# Substitutions in a nanobody against a GatB domain protein

The target is a GatB domain protein from Mycobacterium: MRDLVNAGAVELVAETVKHGASSKEARSWWGNFLVQKANEAGIGLDELAITPAQVAAVVRLVEGGKLSNKLAREVVAGVLAGEGEPEQVMTARGLELVRDDSLTQAAVDEALAANPDVAEKIRAARWLRRVRSSAR

The starting nanobody, numbered sequentially along its chain: EVKLVESGGGLVQPGGSLRLSCAASGSTSSIYLMGWYRQTPGKQRDLVADIYKGGYANYGDSVKGRFTISRDNTKNTVYLQMNSLKPEDTAVYYCYGRVSYRAVYWGQGTQVTVSS

Predicted starting complex, target first:
Amino acid sequence: MRDLVNAGAVELVAETVKHGASSKEARSWWGNFLVQKANEAGIGLDELAITPAQVAAVVRLVEGGKLSNKLAREVVAGVLAGEGEPEQVMTARGLELVRDDSLTQAAVDEALAANPDVAEKIRAARWLRRVRSSAR
Amino acid sequence: EVKLVESGGGLVQPGGSLRLSCAASGSTSSIYLMGWYRQTPGKQRDLVADIYKGGYANYGDSVKGRFTISRDNTKNTVYLQMNSLKPEDTAVYYCYGRVSYRAVYWGQGTQVTVSS
């Protein structure tokens, strides 16, 4: 029951939802990662160098499949550092997910040659691609 | 507390150029976004350009390709180079600086007049 109870946090969440983020994701960002960043910097949540509209933009990038949840934290960190807008930070840092249509096609081809464990092979390949794109 | 002071406005002929400056003083290390809005009488303020401390810049559609914003973080100063000026660029230009979602500071404004 540690929901966002202070009036500033509630308003930030509400404004994030107004910009198109789900209530669940808005509460998660402001109540977890961003609270942690504010505490580390010794400032109020409303004093962070990020706006509700920018948080909503990150949420939309994740929901639109352009960005993983893990890499979304790196985009937010870049925004907090003053690097630019969320999508521009994502592109400049090379964090955008590769569409895995080719990965899906490779998995289909593998299924024609292999047997019932194909779903796990597809899942493993997706994780490897994300690791390579974020690590280097 | 942040204080913003604009300079460089004035009268110029169509096709001419001006360079605006805006110097920030006070708690300036926390200003992550600086830029310019403009306002003509009877109209709302429109974004002209702004720039993040990391160098990423945004421009209003009507000024793209003609105006260039830049920022010197060591001097806490933002510059707006305005080329190919048109009569419709005539306005009061306001510097602004954003520290956080709710903490936005404004300069007093500087008049730019492009005479036809």
């Amino acid at each position: 029951m540690r929901d966002l109870v202070n009036a500033g946090a509630v308003e930030l969440v509400a404004e994030t939802v107004k910009h198109g983020a789900s209530s669940k994701e808005a509460r998660s960002w402001w109540g977890n990662f961003l609270v942690q960043k504010a505490n580390e910097a010794g400032i109020g949540l409303d004093e962070l160098a990020i706006t509700p509209a920018q948080v909503a933009a990150v949420v939309r990038l994740v929901e639109g499949g352009k960005l993983s949840n893990k890499l979304a934290r790196e985009v937010v960190a870049g925004v907090l550092a003053g690097e630019g807008e969320p999508e521009q930070v994502m592109t400049a840092r090379g964090l955008e997910l590769v569409r895995d249509d080719s990965l899906t096609q490779a998995a289909v081809d593998e299924a024609l040659a292999a047997n019932p464990d194909v779903a796990e092979k597809i899942r493993a390949a997706r994780w490897l691609r994300r690791v390579r794109s974020s690590a280097r | 507390e942040v204080k913003l002071v604009e300079s460089g406005g004035g009268l110029v002929q169509p096709g001419g150029s001006l360079r605006l400056s805006c110097a920030a003083s006070g708690s300036t290390s926390s200003i992550y976004l600086m830029g310019w809005y403009r306002q003509t009488p009877g109209k709302q303020r429109d974004l002209v350009a702004d720039i993040y401390k990391g160098g990423y810049a945004n421009y209003g559609d009507s000024v793209k390709g003609r105006f260039t914003i830049s920022r010197d973080n060591t001097k806490n100063t933002v510059y707006l180079q305005m080329n190919s000026l048109k009569p419709e660029d005539t306005a009061v230009y306001y510097c602004y600086g954003r520290v956080s979602y709710r903490a936005v500071y404004w300069g007093q404004g500087t008049q730019v007049t492009v005479s036809s």

All structures and binding outcomes here are computational estimates, not measurements.

## Round 1: p.Tyr56Gly, p.Ala57Pro, p.Val99Ile

In the binder's CDR2 loop, Tyr56 rests against target Gly84 and Gln88, while Ala57 has no stable contact. In CDR3, Val99 grazes target Glu47, Leu48 and Ala49. What happens with glycine, proline and isoleucine, respectively?

Result: Computed binding goes down sharply, and no reliable pose emerges. Lost packing or an altered loop backbone could be responsible.

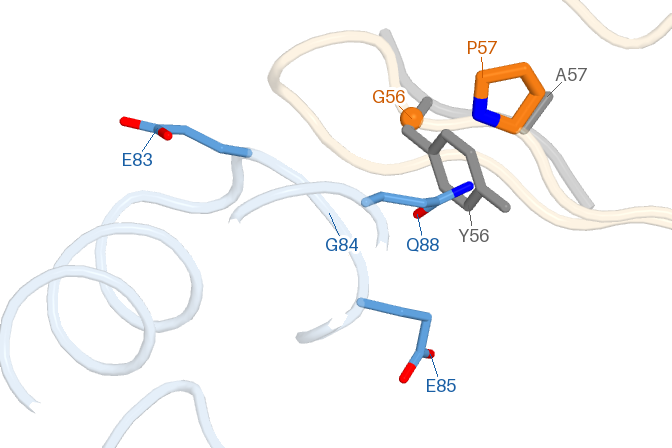
Binder p.Tyr56Gly and p.Ala57Pro, with old side chains gray, new ones orange, and target Gly84 and Gln88 blue. The close-ups each come from a single predicted structure, whose polar contacts are dashed; a bond that most other predictions lack is treated as absent in the text.

## Round 2: p.Tyr101His

CDR3's Tyr101 lies against target Leu12, Thr51 and Pro52. How does histidine compare?

Result: The variant scores below the reference, still the starting design. Histidine keeps Thr51 and Pro52 but loses Leu12, suggesting that its smaller, more polar ring covers this patch less well.

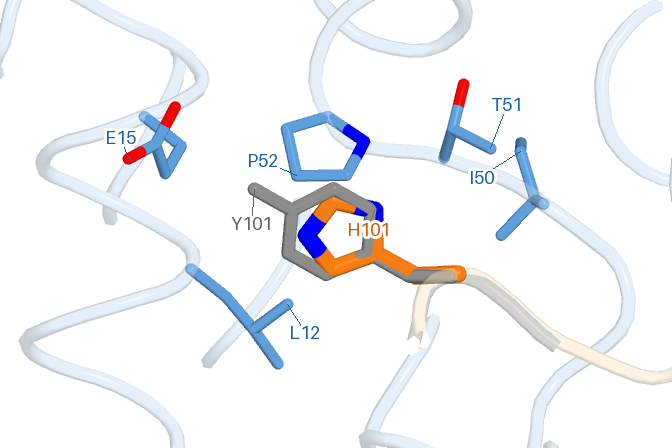
Binder p.Tyr101His with target Leu12, Thr51 and Pro52.

## Round 3: p.Tyr52Thr, p.Lys53Ser, p.Asn58Asp

CDR2's Tyr52 hydrogen-bonds to target Gln54 and Glu85 and covers Gly82, Gly84 and Glu85. Binder Lys53 meets Gly82, and binder Asn58 brushes Glu85. What do three short polar replacements do?

Result: The modelled interface deteriorates greatly, leaving no dependable pose. Ring loss may contribute, as may negative charge near Glu85.

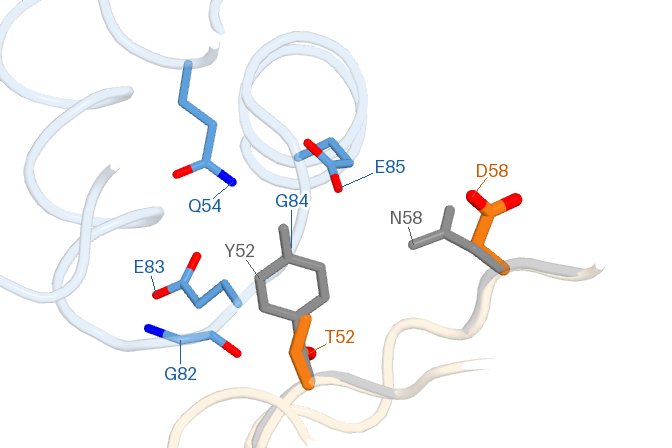
Binder p.Tyr52Thr and p.Asn58Asp, overlaid on the reference pose, with target Gln54 and Glu85.

## Round 4: p.Tyr56Arg, p.Ser100Ala

Binder Tyr56 contacts target Gly84 and Gln88; CDR3's Ser100 touches target Glu47 and hydrogen-bonds to Asp46's backbone. How do arginine and alanine fare?

Result: The pair is predicted to destabilize the complex strongly. Arginine keeps tyrosine's partners and adds target Glu83, while alanine retains only Glu47. The missing hydrogen bond or ring could explain the drop.

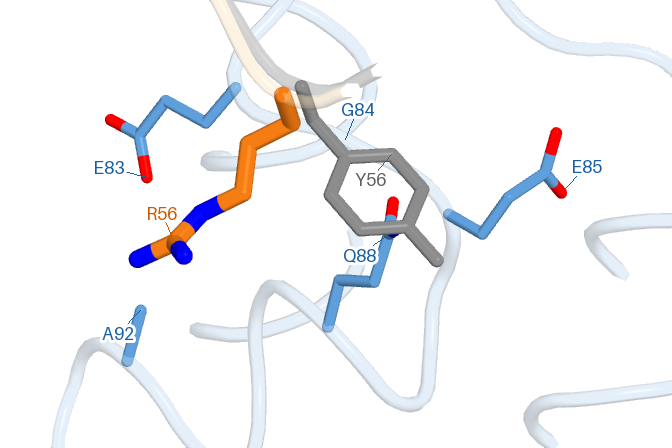
Binder p.Tyr56Arg with target Glu83, Gly84 and Gln88.

## Round 5: p.Tyr52Lys, p.Gly54Leu, p.Tyr101Val

Binder Tyr52 bonds to target Gln54 and Glu85, binder Gly54 shares a backbone hydrogen bond with target Gly82, and binder Tyr101 covers target Leu12, Thr51 and Pro52. What if all three change?

Result: The variant scores far below the reference and cannot be placed confidently. Two rings disappear, and leucine may restrict a backbone shape that glycine allows.

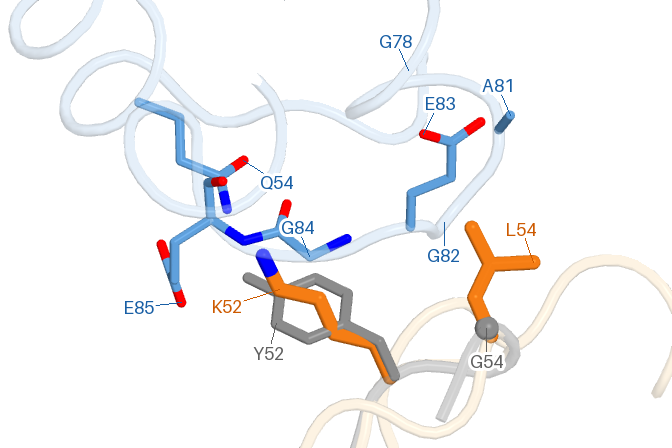
Binder p.Tyr52Lys and p.Gly54Leu, overlaid on the reference pose, with target Gln54, Gly82 and Glu85.

## Round 6: p.Tyr52Asp, p.Ser100Leu, p.Tyr101Asn

Binder Tyr52, Ser100 and Tyr101 engage the target around Glu85, Asp46 and Pro52, respectively. What follows from aspartate, leucine and asparagine?

Result: Computed binding goes down steeply, without a trustworthy pose. Lost aromatic surface, serine's missing hydroxyl and repulsion from Glu85 are all plausible causes.

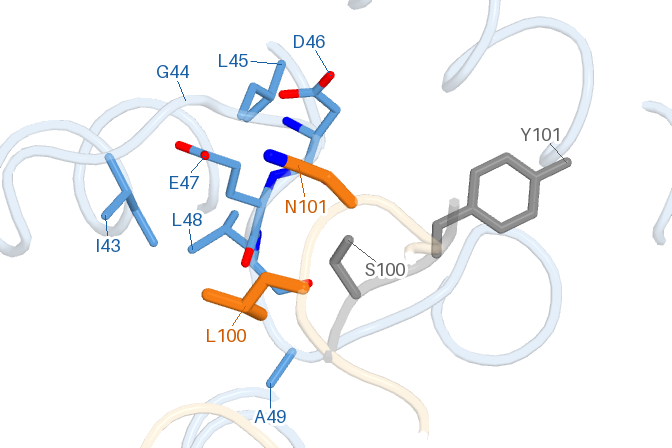
Binder p.Tyr101Asn and p.Ser100Leu, overlaid on the reference pose, with target Asp46 and Glu47.

## Round 7: p.Tyr52Met, p.Val99Met

Binder Tyr52 spans target Gly82, Gly84 and Glu85, whereas binder Val99 skims target Glu47 through Ala49. How do two methionines behave?

Result: Together they are predicted to be very harmful, and the pose is uncertain. A flexible chain may substitute poorly for a flat ring, though neither substitution is isolated.

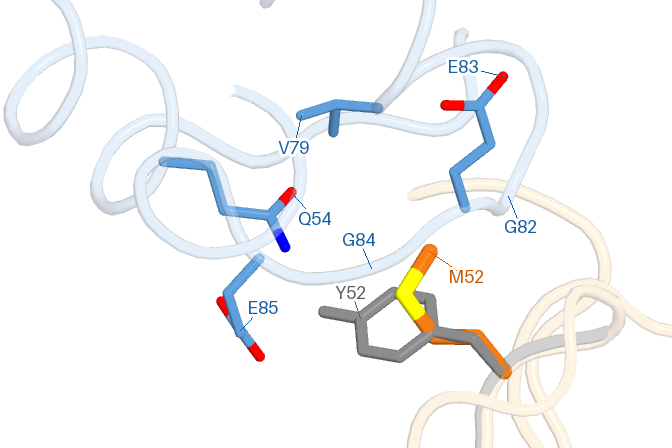
Binder p.Tyr52Met, overlaid on the reference pose, with target Gly82, Gly84 and Glu85.

## Round 8: p.Tyr56Gly, p.Arg98Lys, p.Ser100Glu

Binder Tyr56 meets target Gly84 and Gln88, CDR3's Arg98 grazes target Thr51, and binder Ser100 engages target Asp46 and Glu47. What does replacing this trio do?

Result: The modelled interface deteriorates severely, with no convincing placement. Glutamate beside two target acids may be repelled, and glycine offers little packing.

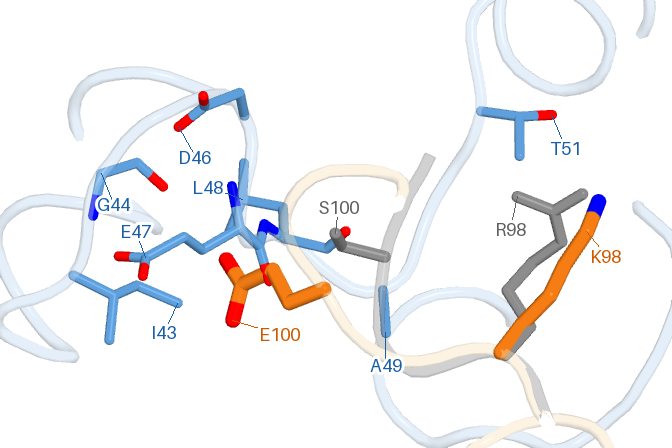
Binder p.Ser100Glu and p.Arg98Lys, overlaid on the reference pose, with target Asp46, Glu47 and Thr51.

## Round 9: p.Tyr32Met, p.Val99Ile

CDR1's Tyr32 sits against target Ala49, and binder Val99 skims target Glu47 through Ala49. How do methionine and isoleucine compare?

Result: Computed binding goes up, and this variant becomes the reference. Met32 reaches target Gly82 as well as Ala49, Ile99 only brushes Ala49, and binder Arg98 settles against target Thr51. Methionine's flexibility may help it bridge two target loops, but the gain belongs to the pair.

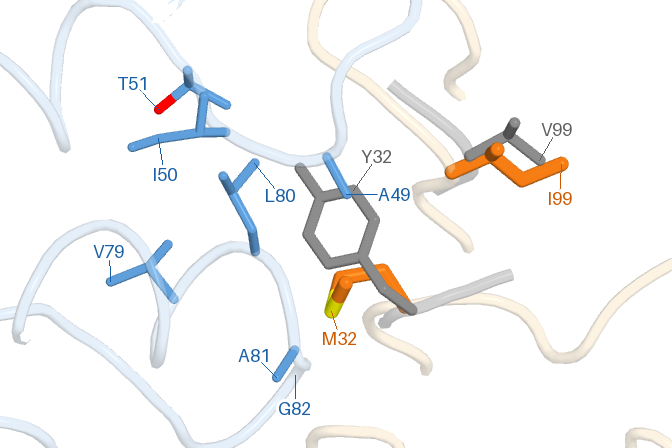
Binder p.Tyr32Met and p.Val99Ile with target Ala49, Thr51 and Gly82.

## Round 10: p.Tyr52Ser, p.Tyr56Trp

Binder Tyr52 hydrogen-bonds to target Gln54 and Glu85, and binder Tyr56 now does so to target Gln88. What if the first shrinks and the second grows?

Result: The variant scores far below the reference, lacking a reliable pose. Serine may leave a gap, or tryptophan may crowd the loop.

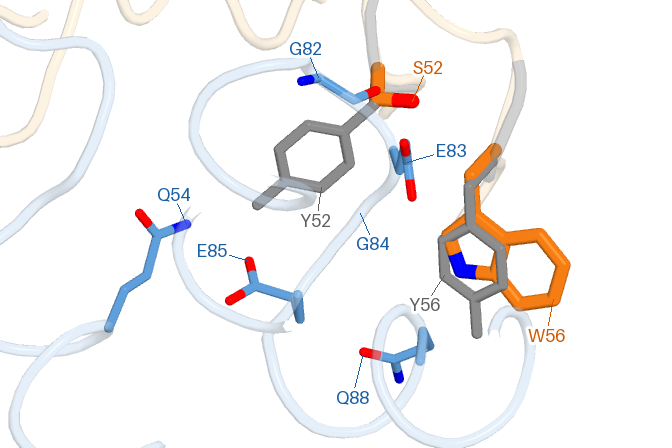
Binder p.Tyr56Trp and p.Tyr52Ser, overlaid on the reference pose, with target Gln54, Glu85 and Gln88.

## Round 11: p.Tyr56Glu

Binder Tyr56 leans on target Gly84 and Gln88, hydrogen-bonding to the latter. What does glutamate alone do?

Result: It is predicted to destabilize the complex greatly, and no pose is dependable. Its charge probably suits the neighbourhood of target Glu83 and Glu85 poorly.

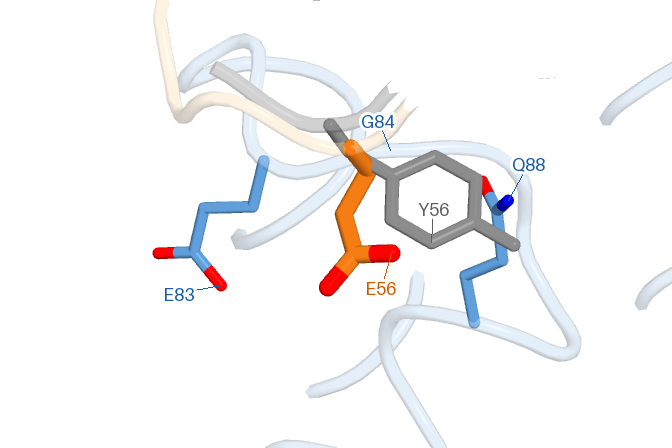
Binder p.Tyr56Glu with target Glu83, Gly84 and Gln88.

## Round 12: p.Arg102Tyr

CDR3's Arg102 forms salt bridges with target Glu11 and Asp46. What happens with a neutral aromatic here?

Result: The modelled interface improves, and the substitution is carried forward. Tyr102 hydrogen-bonds to Glu11 and lies against target Glu11, Leu12 and Asp46. Elsewhere, the binder loses hydrogen bonds from Tyr56 to target Gln88 and from Ser100 to Asp46, plus Tyr101's contact with Leu12. The ring's packing and hydrogen bond apparently outweigh these losses and the salt bridges.

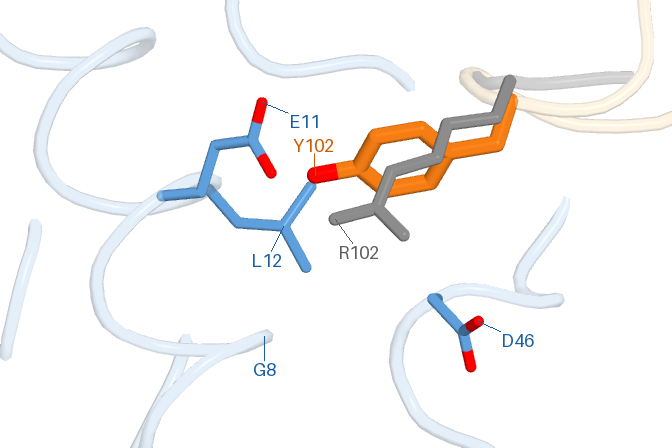
Binder p.Arg102Tyr with target Glu11, Leu12 and Asp46.

## Round 13: p.Ser100Gly

Binder Ser100 now rests on target Glu47. What does removing its side chain do?

Result: Computed binding goes down. Glycine loses Glu47 and only grazes target Leu48 and Ala49, so reduced packing or a looser loop may be responsible.

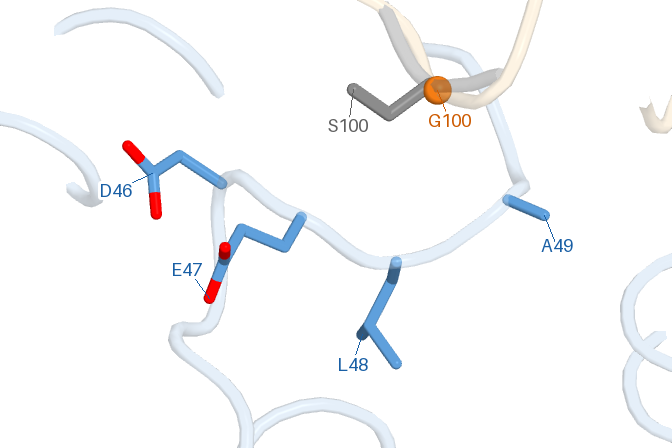
Binder p.Ser100Gly with target Glu47, Leu48 and Ala49.

## Round 14: p.Tyr52Phe, p.Tyr56Thr, p.Val104Lys

Binder Tyr52 bonds to target Gln54 and Glu85, binder Tyr56 contacts target Gly84 and Gln88, and CDR3's Val104 has no lasting contact. How do phenylalanine, threonine and lysine fare?

Result: The trio scores above the reference and replaces it. Phe52 loses the hydrogen bonds but still covers Gly84 and Glu85. Thr56 keeps its predecessor's partners and hydrogen-bonds to target Glu83's backbone, while binder Asn58 gains a bond to Gln88. These bonds may help, as might Lys104's charge against an acidic site, although it makes no steady contact.

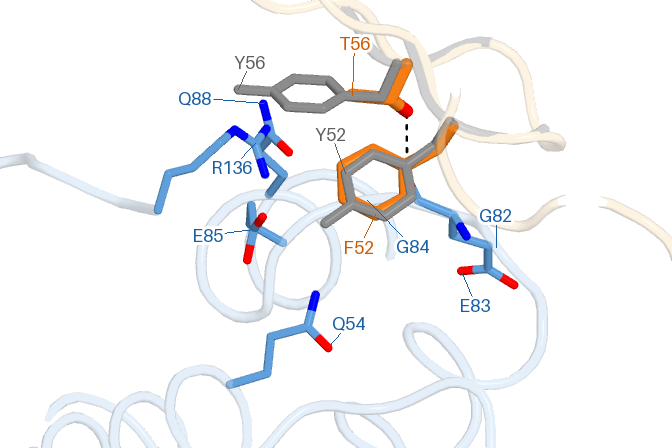
Binder p.Tyr52Phe and p.Tyr56Thr with target Glu83, Gly84, Glu85 and Gln88.

## Round 15: p.Phe52Tyr

Binder Phe52 covers target Gly84 and Glu85. What does restoring the hydroxyl change?

Result: Computed binding stays about level, and the reference keeps phenylalanine. Tyrosine regains hydrogen bonds to target Gln54 and Glu85 and touches Gly82. The bonds may merely repay the cost of shedding water, suggesting that the ring matters most.

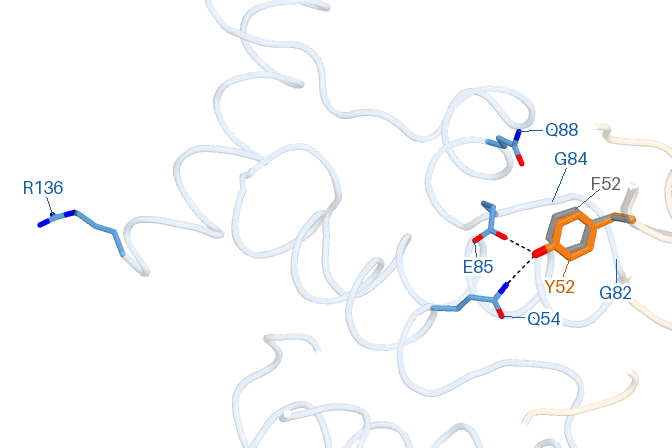
Binder p.Phe52Tyr with target Gln54, Gly82 and Glu85.

## Round 16: p.Gly55Lys

CDR2's Gly55 has no consistent target partner. What happens when it becomes lysine?

Result: The substitution is predicted to be very harmful, leaving the pose unresolved. Contacts do not explain this; the loop may need glycine to turn.

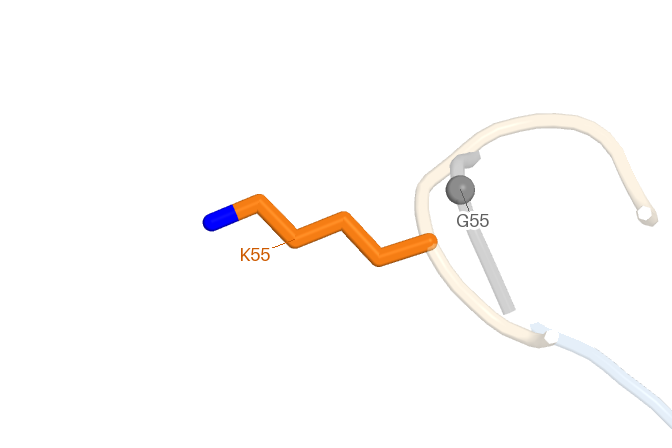
Binder p.Gly55Lys, overlaid on the reference pose, with no target residue near enough to draw.

## Round 17: p.Asn58Phe

Binder Asn58 hydrogen-bonds to target Gln88. How does a nonpolar ring compare?

Result: The modelled interface deteriorates sharply, with no credible pose. Phenylalanine's side chain cannot make that bond and may be too bulky.

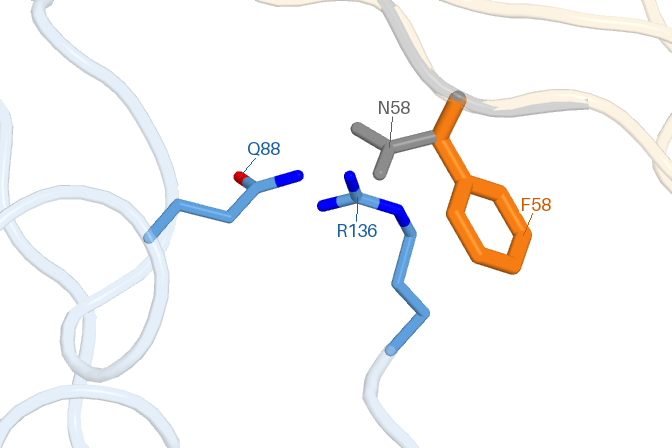
Binder p.Asn58Phe, overlaid on the reference pose, with target Gln88 and Arg136.

## Round 18: p.Phe52Gln

Binder Phe52 lies over target Gly84 and Glu85. What does a polar amide do there?

Result: Computed binding goes down greatly, and placement is uncertain. Glutamine probably lacks the broad, flat surface that phenylalanine and tyrosine share.

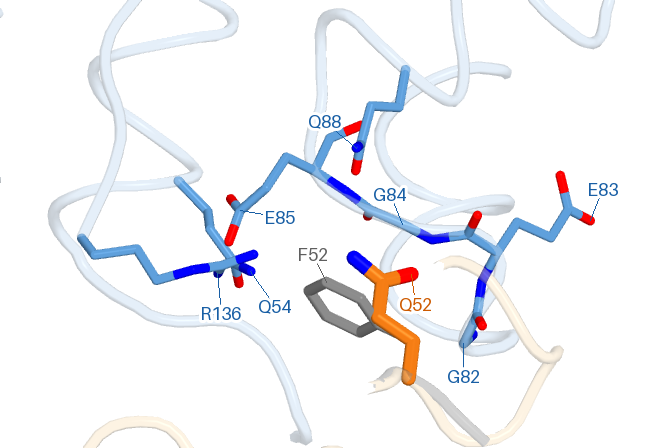
Binder p.Phe52Gln, overlaid on the reference pose, with target Gly84 and Glu85.

## What the predictions favor

The best design comes from round 14: EVKLVESGGGLVQPGGSLRLSCAASGSTSSIMLMGWYRQTPGKQRDLVADIFKGGTANYGDSVKGRFTISRDNTKNTVYLQMNSLKPEDTAVYYCYGRISYYAKYWGQGTQVTVSS

It carries p.Tyr32Met, p.Tyr52Phe, p.Tyr56Thr, p.Val99Ile, p.Arg102Tyr and p.Val104Lys, and scores far above the start, with a confidently predicted interface.

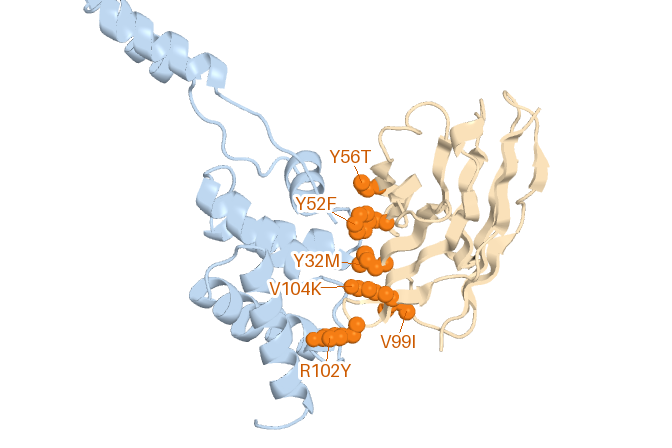
The final complex, target pale blue and binder pale orange, with side chains that differ from the start as orange spheres.

In CDR2, the predictions favor phenylalanine or tyrosine at 52 over target Gly84 and Glu85, glycine at 55, and asparagine at 58 to bond with target Gln88. Binder Gly54 and Thr56 hydrogen-bond to the target's backbone, and CDR1's Met32 spans target Ala49 and Gly82, though these three are tested only in combinations.

In CDR3, they favor serine at 100 against target Glu47, tyrosine at 101 over target Thr51 and Pro52, and tyrosine rather than arginine at 102 beside target Glu11, Leu12 and Asp46.

They disfavor nonaromatic residues at binder position 52, glutamate at 56, lysine at 55, phenylalanine at 58, and shrinking 100 or 101. Acidic as this site is, its modelled preference appears to be for fitted rings and well-placed hydrogen bonds over positive charge alone.